# Mutating a nanobody against a putative pre-16S rRNA nuclease

The target was a putative pre-16S rRNA nuclease from bacteria. Its site combined strands bearing exposed hydrophobic side chains with helices and loops carrying several charged ones.

Target sequence: MRWLGLDIGQKRIGVAVSDEAEMFAFPLTVIQRTSLGADVKAVLALIAEHGVAGVVVGEPLEMSGKVGAAVLRTRVFTDALRLQYGGELIFVDERFSTVEAERVLLSADTSRARRKQVVDKVAASVILQQHLERKKA

Starting nanobody (VHH): DVQLVESGGGLVQPGGSLRLSCAASESLLNVLVVAWYRQGPGEQRELVAVILLTGTTKYADSVKGRFTISRDNAKNMVYLLMSNLRPEDTAVYYCNRNEFSPWGQGTQVTVSS

The predicted pose of the binder on its target:
């Protein structure tokens, strides 16, 4: 089945999508956030457009592992999404996703401006890939 | 945006080797992921191999140990070295950033005795 991965931030949502064989999580796009309603609608459009049957959301725990304000803000988004999305929704620990995304982008010798444009969708692909690897185990 | 063009296909005998090429229209340093796909006769297109900008690779189980994906950023090229080819590897091969970006024409690989 095809999965969508989400890295839900305050200003942007990073998006990744898997292949049907659940082999690899591809960085897809970045949504510039405007309002909760519009943002949810944009995610629902991607779910429909790409034939997505499951959604993986990064759980932005603090590096200590504690639930903080970022997790609570993520829950506001996913609760609103669930009003219109009835498929599978999984949370994955995202503490490593930003570190991995930054490692990829630094090795690419990418400008600071370009790194800001793509880091969120790369982080989303790390989040989604963790789910895909866990399913194989 | 970036265009990827496949080449290097051909007719080979079982057990043979072939190297496919994927030429990028701009610097590969701007391309985070390149993947090879294939579509056999009457089949759906399937993901075969992936290479990240870091050099990290992933392979479909059907090709592990036989196929090697590599990238040469200086030449803006990604390669798929196919070894120990089998008739079931017969397909049109495509390179792309993901399955939702525009597809090229592909390159035909035929494995036949």
């Amino acid at each position: 089945m095809r999965w969508l991965g989400l890295d839900i931030g305050q200003k942007r949502i990073g998006v990744a999508v898997s292949d049907e064989a659940e082999m690899f999580a591809f960085p897809l796009t970045v949504i510039q956030r405007t309002s909760l309603g519009a943002d949810v609608k944009a995610v629902l459009a991607l779910i429909a457009e790409h034939g997505v049957a499951g959604v993986v959301v990064g759980e932005p725990l603090e590096m200590s592992g504690k639930v903080g304000a970022a997790v609570l803000r993520t829950r506001v988004f996913t609760d609103a999404l669930r009003l219109q999305y009835g498929g599978e929704l999984i949370f994955v620990d995202e503490r490593f996703s930003t570190v991995e995304a930054e490692r990829v982008l630094l090795s690419a010798d990418t400008s600071r401006a370009r790194r800001k444009q793509v880091v969120d969708k790369v982080a989303a692909s790390v989040i989604l890939q963790q789910h895909l690897e866990r399913k194989k185990a | 945006d970036v265009q990827l063009v496949e080449s290097g296909g051909g007719l080979v005998q079982p057990g043979g080797s072939l190297r496919l090429s994927c030429a990028a229209s701009e610097s590969l340093l701007n391309v985070l992921v390149v993947a090879w796909y294939r579509q056999g006769p009457g089949e759906q297109r399937e993901l075969v191999a992936v290479i990240l900008l870091t050099g990290t690779t992933k392979y479909a189980d059907s090709v592990k140990g036989r196929f090697t994906i590599s990238r040469d950023n200086a030449k803006n090229m990604v390669y798929l070295l196919m070894s120990n080819l089998r008739p079931e590897d017969t397909a049109v091969y495509y390179c792309n950033r993901n399955e939702f970006s525009p597809w090229g024409q592909g390159t035909q690989v035929t494995v036949s005795s």

All structures and binding effects described here were predicted by computation, and none was measured in an experiment. Residues are numbered sequentially along each chain, without an antibody numbering scheme. Each round mutated the template, meaning the best design so far.

## The CDR loops across the site

Round 1 changed the nanobody's Leu52 to Pro and Phe100 to Leu. Leu52, in CDR2, had rested on target Phe24, and Phe100, in CDR3, on target Arg2, Val17 and His50. The pair scored about level with the template and was not kept.

Pro52 still met target Phe24, while Leu100 touched target Leu28 and His50. Elsewhere, binder Leu32 gained target Val122, binder Val50 gained target Phe26, and binder Thr54 lost target Val104. Gains and losses may have cancelled.

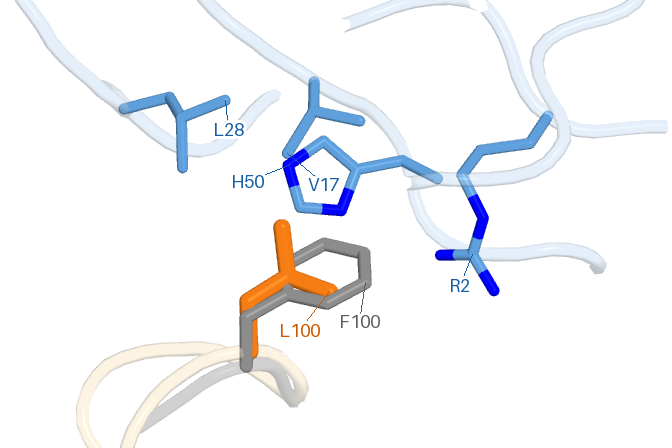
Phe100 to Leu near target Arg2, Val17, Leu28 and His50, with the old side chain gray, the new one orange and target residues blue. In every panel, a dashed line is a polar contact in that particular model; only those that persist from model to model count as bonds in the text.

Round 2 changed Asn98 to Phe, at a CDR3 position that lay against target Phe26. It scored far below the template, and the nanobody could no longer be placed reliably. A large ring with no polar atoms may have fitted poorly where the small amide had sat.

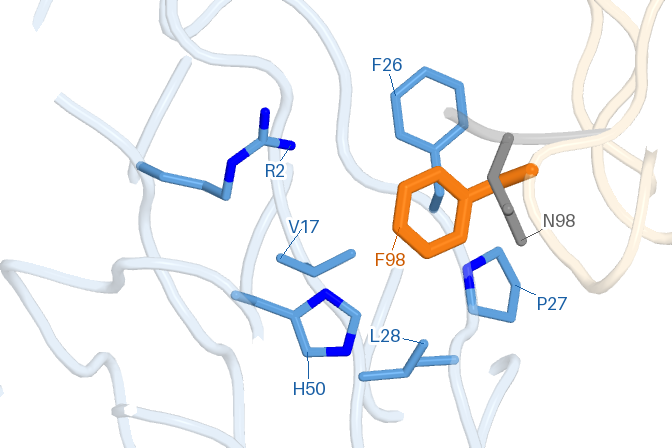
Asn98 to Phe, with target Phe26, Pro27 and Leu28 among the residues drawn.

In round 3, the mutation was Asn30 to Ser in CDR1, where Asn30 had made a backbone hydrogen bond to target Arg114. The variant scored much like the template, which stayed in place. Ser30 only grazed that arginine, suggesting that the bond had contributed little.

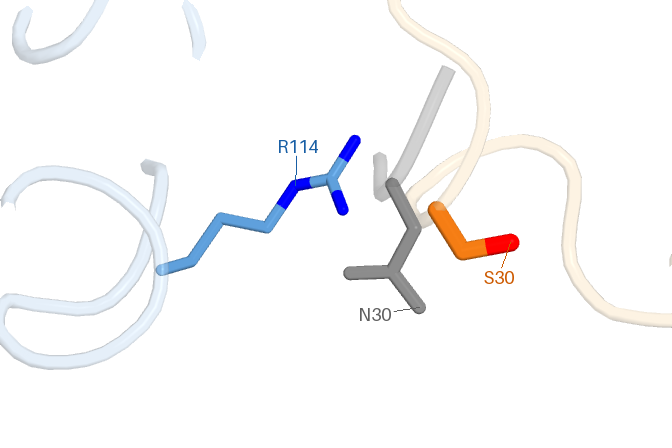
Asn30 to Ser beside target Arg114.

Round 4 combined Asn98 to Phe with Glu99 to His. Asn98 had touched target Phe26, and Glu99 had formed a salt bridge with target Arg2. Together they scored far below the template, with no dependable model of the complex. Phe98 alone had already caused a large drop, so the cost of removing the charge could not be separated.

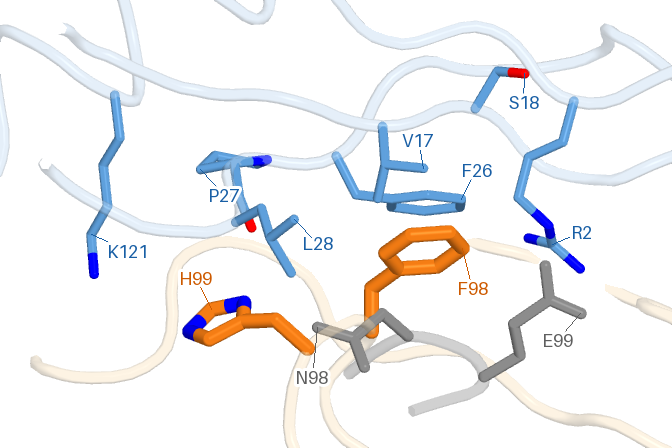
Asn98 to Phe and Glu99 to His near target Arg2, Val17 and Phe26.

Round 5 took CDR2's Val50, which sat against target Phe24, to Phe. This scored far below the template and left the binding geometry uncertain. The ring probably needed more room than the space beside the target's own phenylalanine allowed.

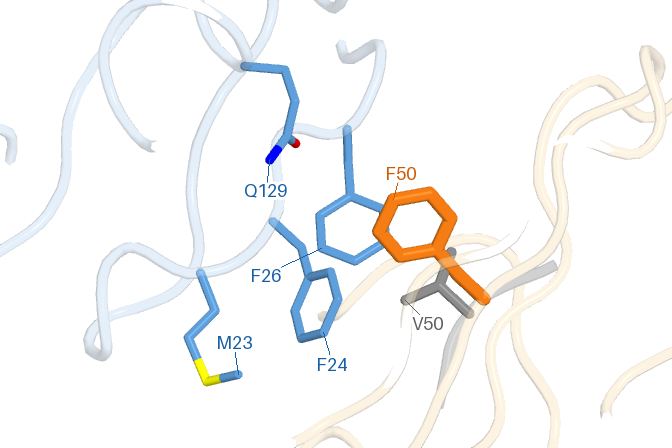
Val50 to Phe with target Met23, Phe24, Phe26 and Gln129.

## CDR3 on the target's strands

Round 6 changed Asn98, the neighbor of target Phe26, to His. The variant scored above the template and replaced it. His98 kept the contact with target Phe26 and also reached target Leu28. Histidine offers a flat ring that is smaller than phenylalanine's and remains polar, so it may have extended the packing while preserving some of asparagine's character.

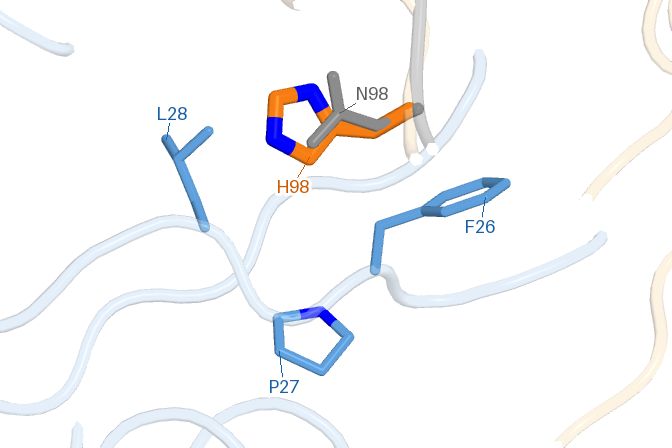
Asn98 to His with target Phe26, Pro27 and Leu28.

Round 7 mutated Phe100 to Lys, replacing the ring that lay against target Arg2, Val17 and His50. It scored far below the new template, and no trustworthy pose emerged. Lysine likely gave up hydrophobic packing, which leucine had partly supplied, and brought a positive charge near target Arg2.

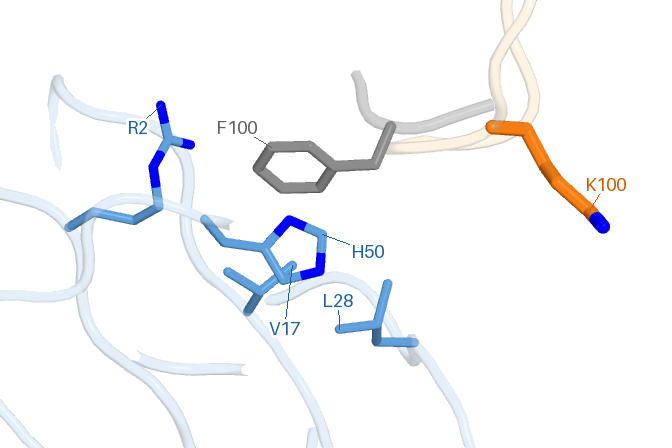
Phe100 to Lys, laid onto the template's pose near target Arg2, Val17, Leu28 and His50.

## The CDR1 edge and the CDR3 patch

Round 8 changed both Leu29 and Asn30 to Arg. Leu29 had only brushed target Ala108, and in this template Asn30 had no consistent partner. The double mutant scored above the template and was carried forward, along with His98.

Arg29 formed a salt bridge with Asp109 in a target loop, and Arg30 made a backbone hydrogen bond to target Arg114. Trading a little-used leucine for a charge pair was a plausible source of the gain, although neither mutation was tested alone.

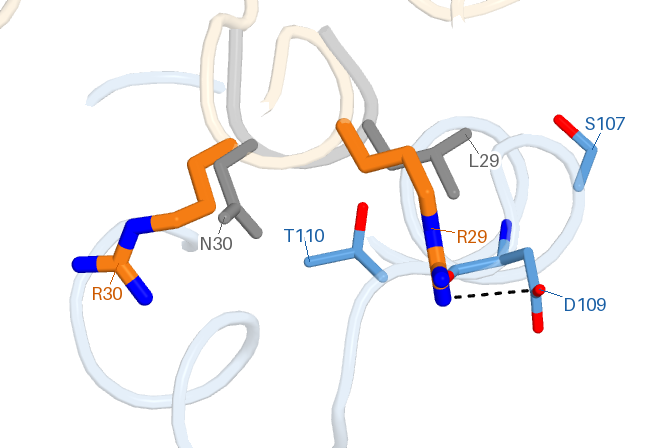
Leu29 to Arg and Asn30 to Arg near target Ser107, Asp109 and Thr110.

Round 9 paired His98 to Phe with Phe100 to Gln. His98 had contacted target Phe26 and Leu28, and Phe100 had contacted target Arg2, Val17 and His50. The result scored far below the template and could not be positioned with confidence. Either the nonpolar bulk at 98 or the loss of hydrophobic surface at 100 could have been responsible, or both.

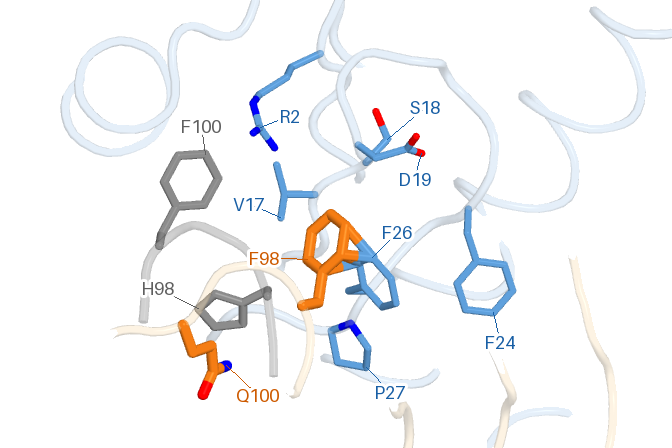
His98 to Phe and Phe100 to Gln near target Arg2, Val17, Phe24 and Phe26.

In round 10, Arg30, with its backbone hydrogen bond to target Arg114, went to Lys. It scored on a par with the template, so Arg30 stayed. Lys30 made the same bond, consistent with a contact that depended little on the side chain.

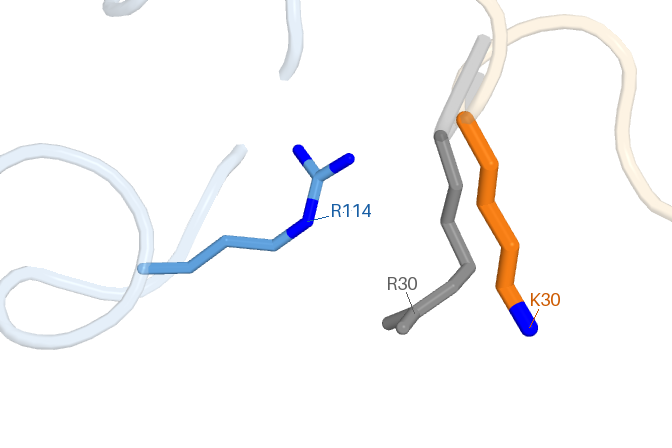
Arg30 to Lys beside target Arg114.

## CDR2 and CDR3 against the strands and flanking helix

Round 11 changed Val50 to Ser, at the contact with target Phe24. The mutant scored far below the template, with no well-defined pose. Serine probably offered the aromatic ring too little nonpolar surface. Taken with the Phe50 variant, this suggested that the position needed a side chain both hydrophobic and compact.

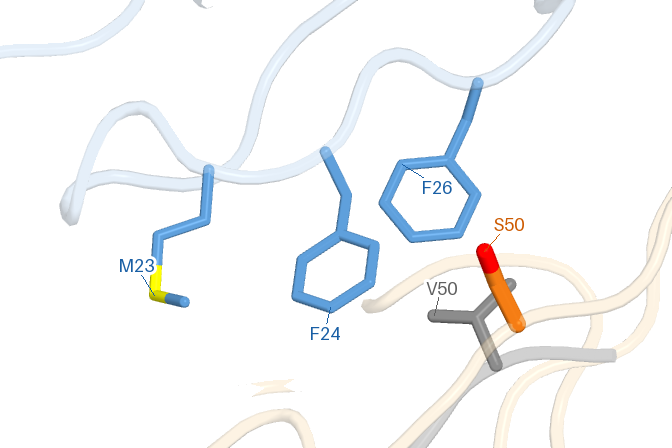
Val50 to Ser with target Met23, Phe24 and Phe26.

Round 12 mutated Glu99 to Gly, removing the side chain that paired with target Arg2. This scored far below the template and gave no reliable complex. The lost salt bridge was the likely cause, though glycine may also have loosened CDR3.

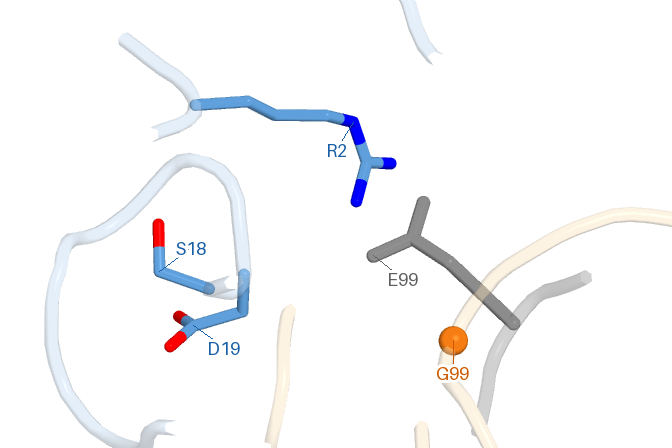
Glu99 to Gly with target Arg2, Ser18 and Asp19.

Round 13 changed CDR2's Thr54, which leaned on Val104 in a target helix, to Lys. The variant scored about even with the template and was set aside. Lys54 touched target Ser107 instead. Binder Arg30 lost its bond to target Arg114, and binder Leu32 lost target Pro27 and Val122. The contacts did not explain why these losses cost so little.

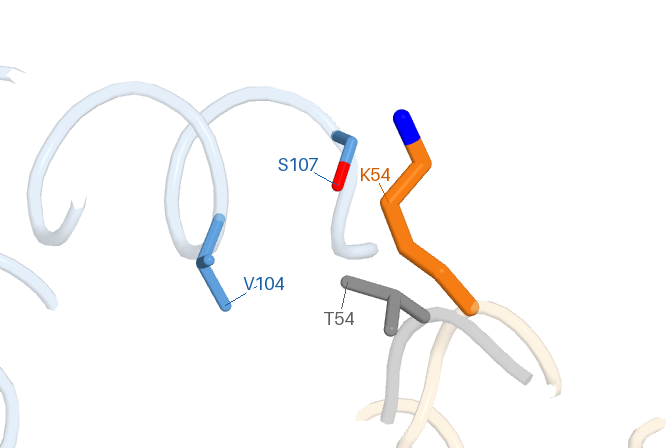
Thr54 to Lys with target Val104 and Ser107.

Round 14 made Leu52 to Pro by itself, where the leucine had rested on target Phe24. It scored above the template and became the new one. Pro52 stayed against target Phe24, and binder Val50 gained target Phe26, as in round 1. The compact, rigid proline may have settled CDR2 more closely onto the two rings. Leu100 might have masked this benefit in round 1, but the template had also changed since then.

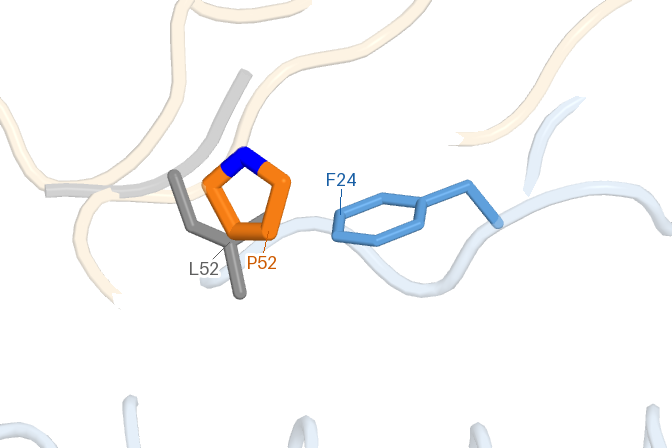
Leu52 to Pro beside target Phe24.

Round 15 combined Val50 to Tyr with His98 to Phe. Val50 had lain against target Phe24 and Phe26, and His98 against target Phe26 and Leu28. The pair scored far below the template, and its placement was unresolved. Crowding around target Phe26 would fit the earlier results with Phe at each position, but the two effects could not be separated.

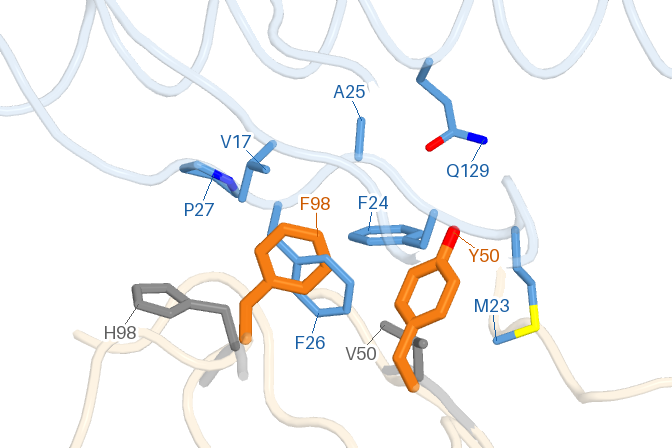
Val50 to Tyr and His98 to Phe, laid onto the template's pose near target Met23, Phe24, Phe26 and Pro27.

## The whole interface

The best design came from round 14 and scored far above the starting nanobody. It carried Leu29 to Arg, Asn30 to Arg, Leu52 to Pro and Asn98 to His.

Final sequence: DVQLVESGGGLVQPGGSLRLSCAASESLRRVLVVAWYRQGPGEQRELVAVIPLTGTTKYADSVKGRFTISRDNAKNMVYLLMSNLRPEDTAVYYCNRHEFSPWGQGTQVTVSS

Its interface was predicted with confidence. In this model Arg29 lay against target Asp109 without a clear salt bridge, and Arg30 showed no steady contact, so the CDR1 bonds seen earlier were less certain.

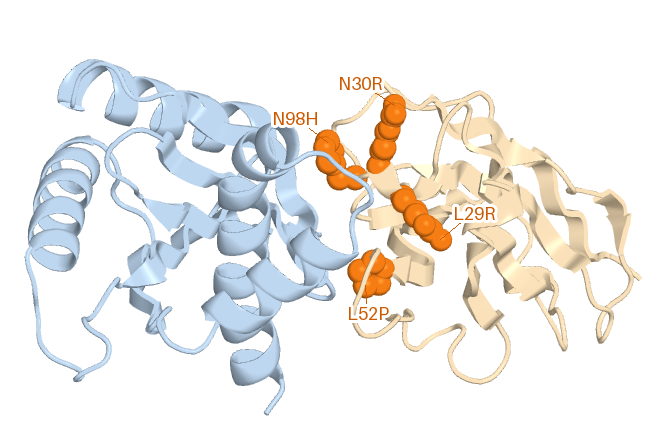
The final complex, with the target pale blue, the nanobody pale orange and the side chains that differ from the start as orange spheres.

The predictions favored a binder that covered target Phe24 and Phe26 with modestly sized side chains: a compact hydrophobic Val at 50, Pro at 52 and the polar ring of His at 98. Binder Val33, Ala35 and Leu47 completed this patch, and binder Lys58 paired with target Glu133 while lying near the like-charged target Lys136, though none of these positions was varied.

Around that core, the predictions favored an acidic Glu99 facing target Arg2 and a hydrophobic residue at 100 beside target His50, with Phe retained and Leu tolerated alongside Pro52. They also favored the CDR1 arginine pair, which placed a positive charge by target Asp109. Binder positions 30 and 54 accepted the single substitutions tried. The changes to avoid, for predicted binding, were a bulky aromatic or small polar residue at 50, Phe at 98, loss of the acid at 99, and Lys or possibly other polar residues at 100.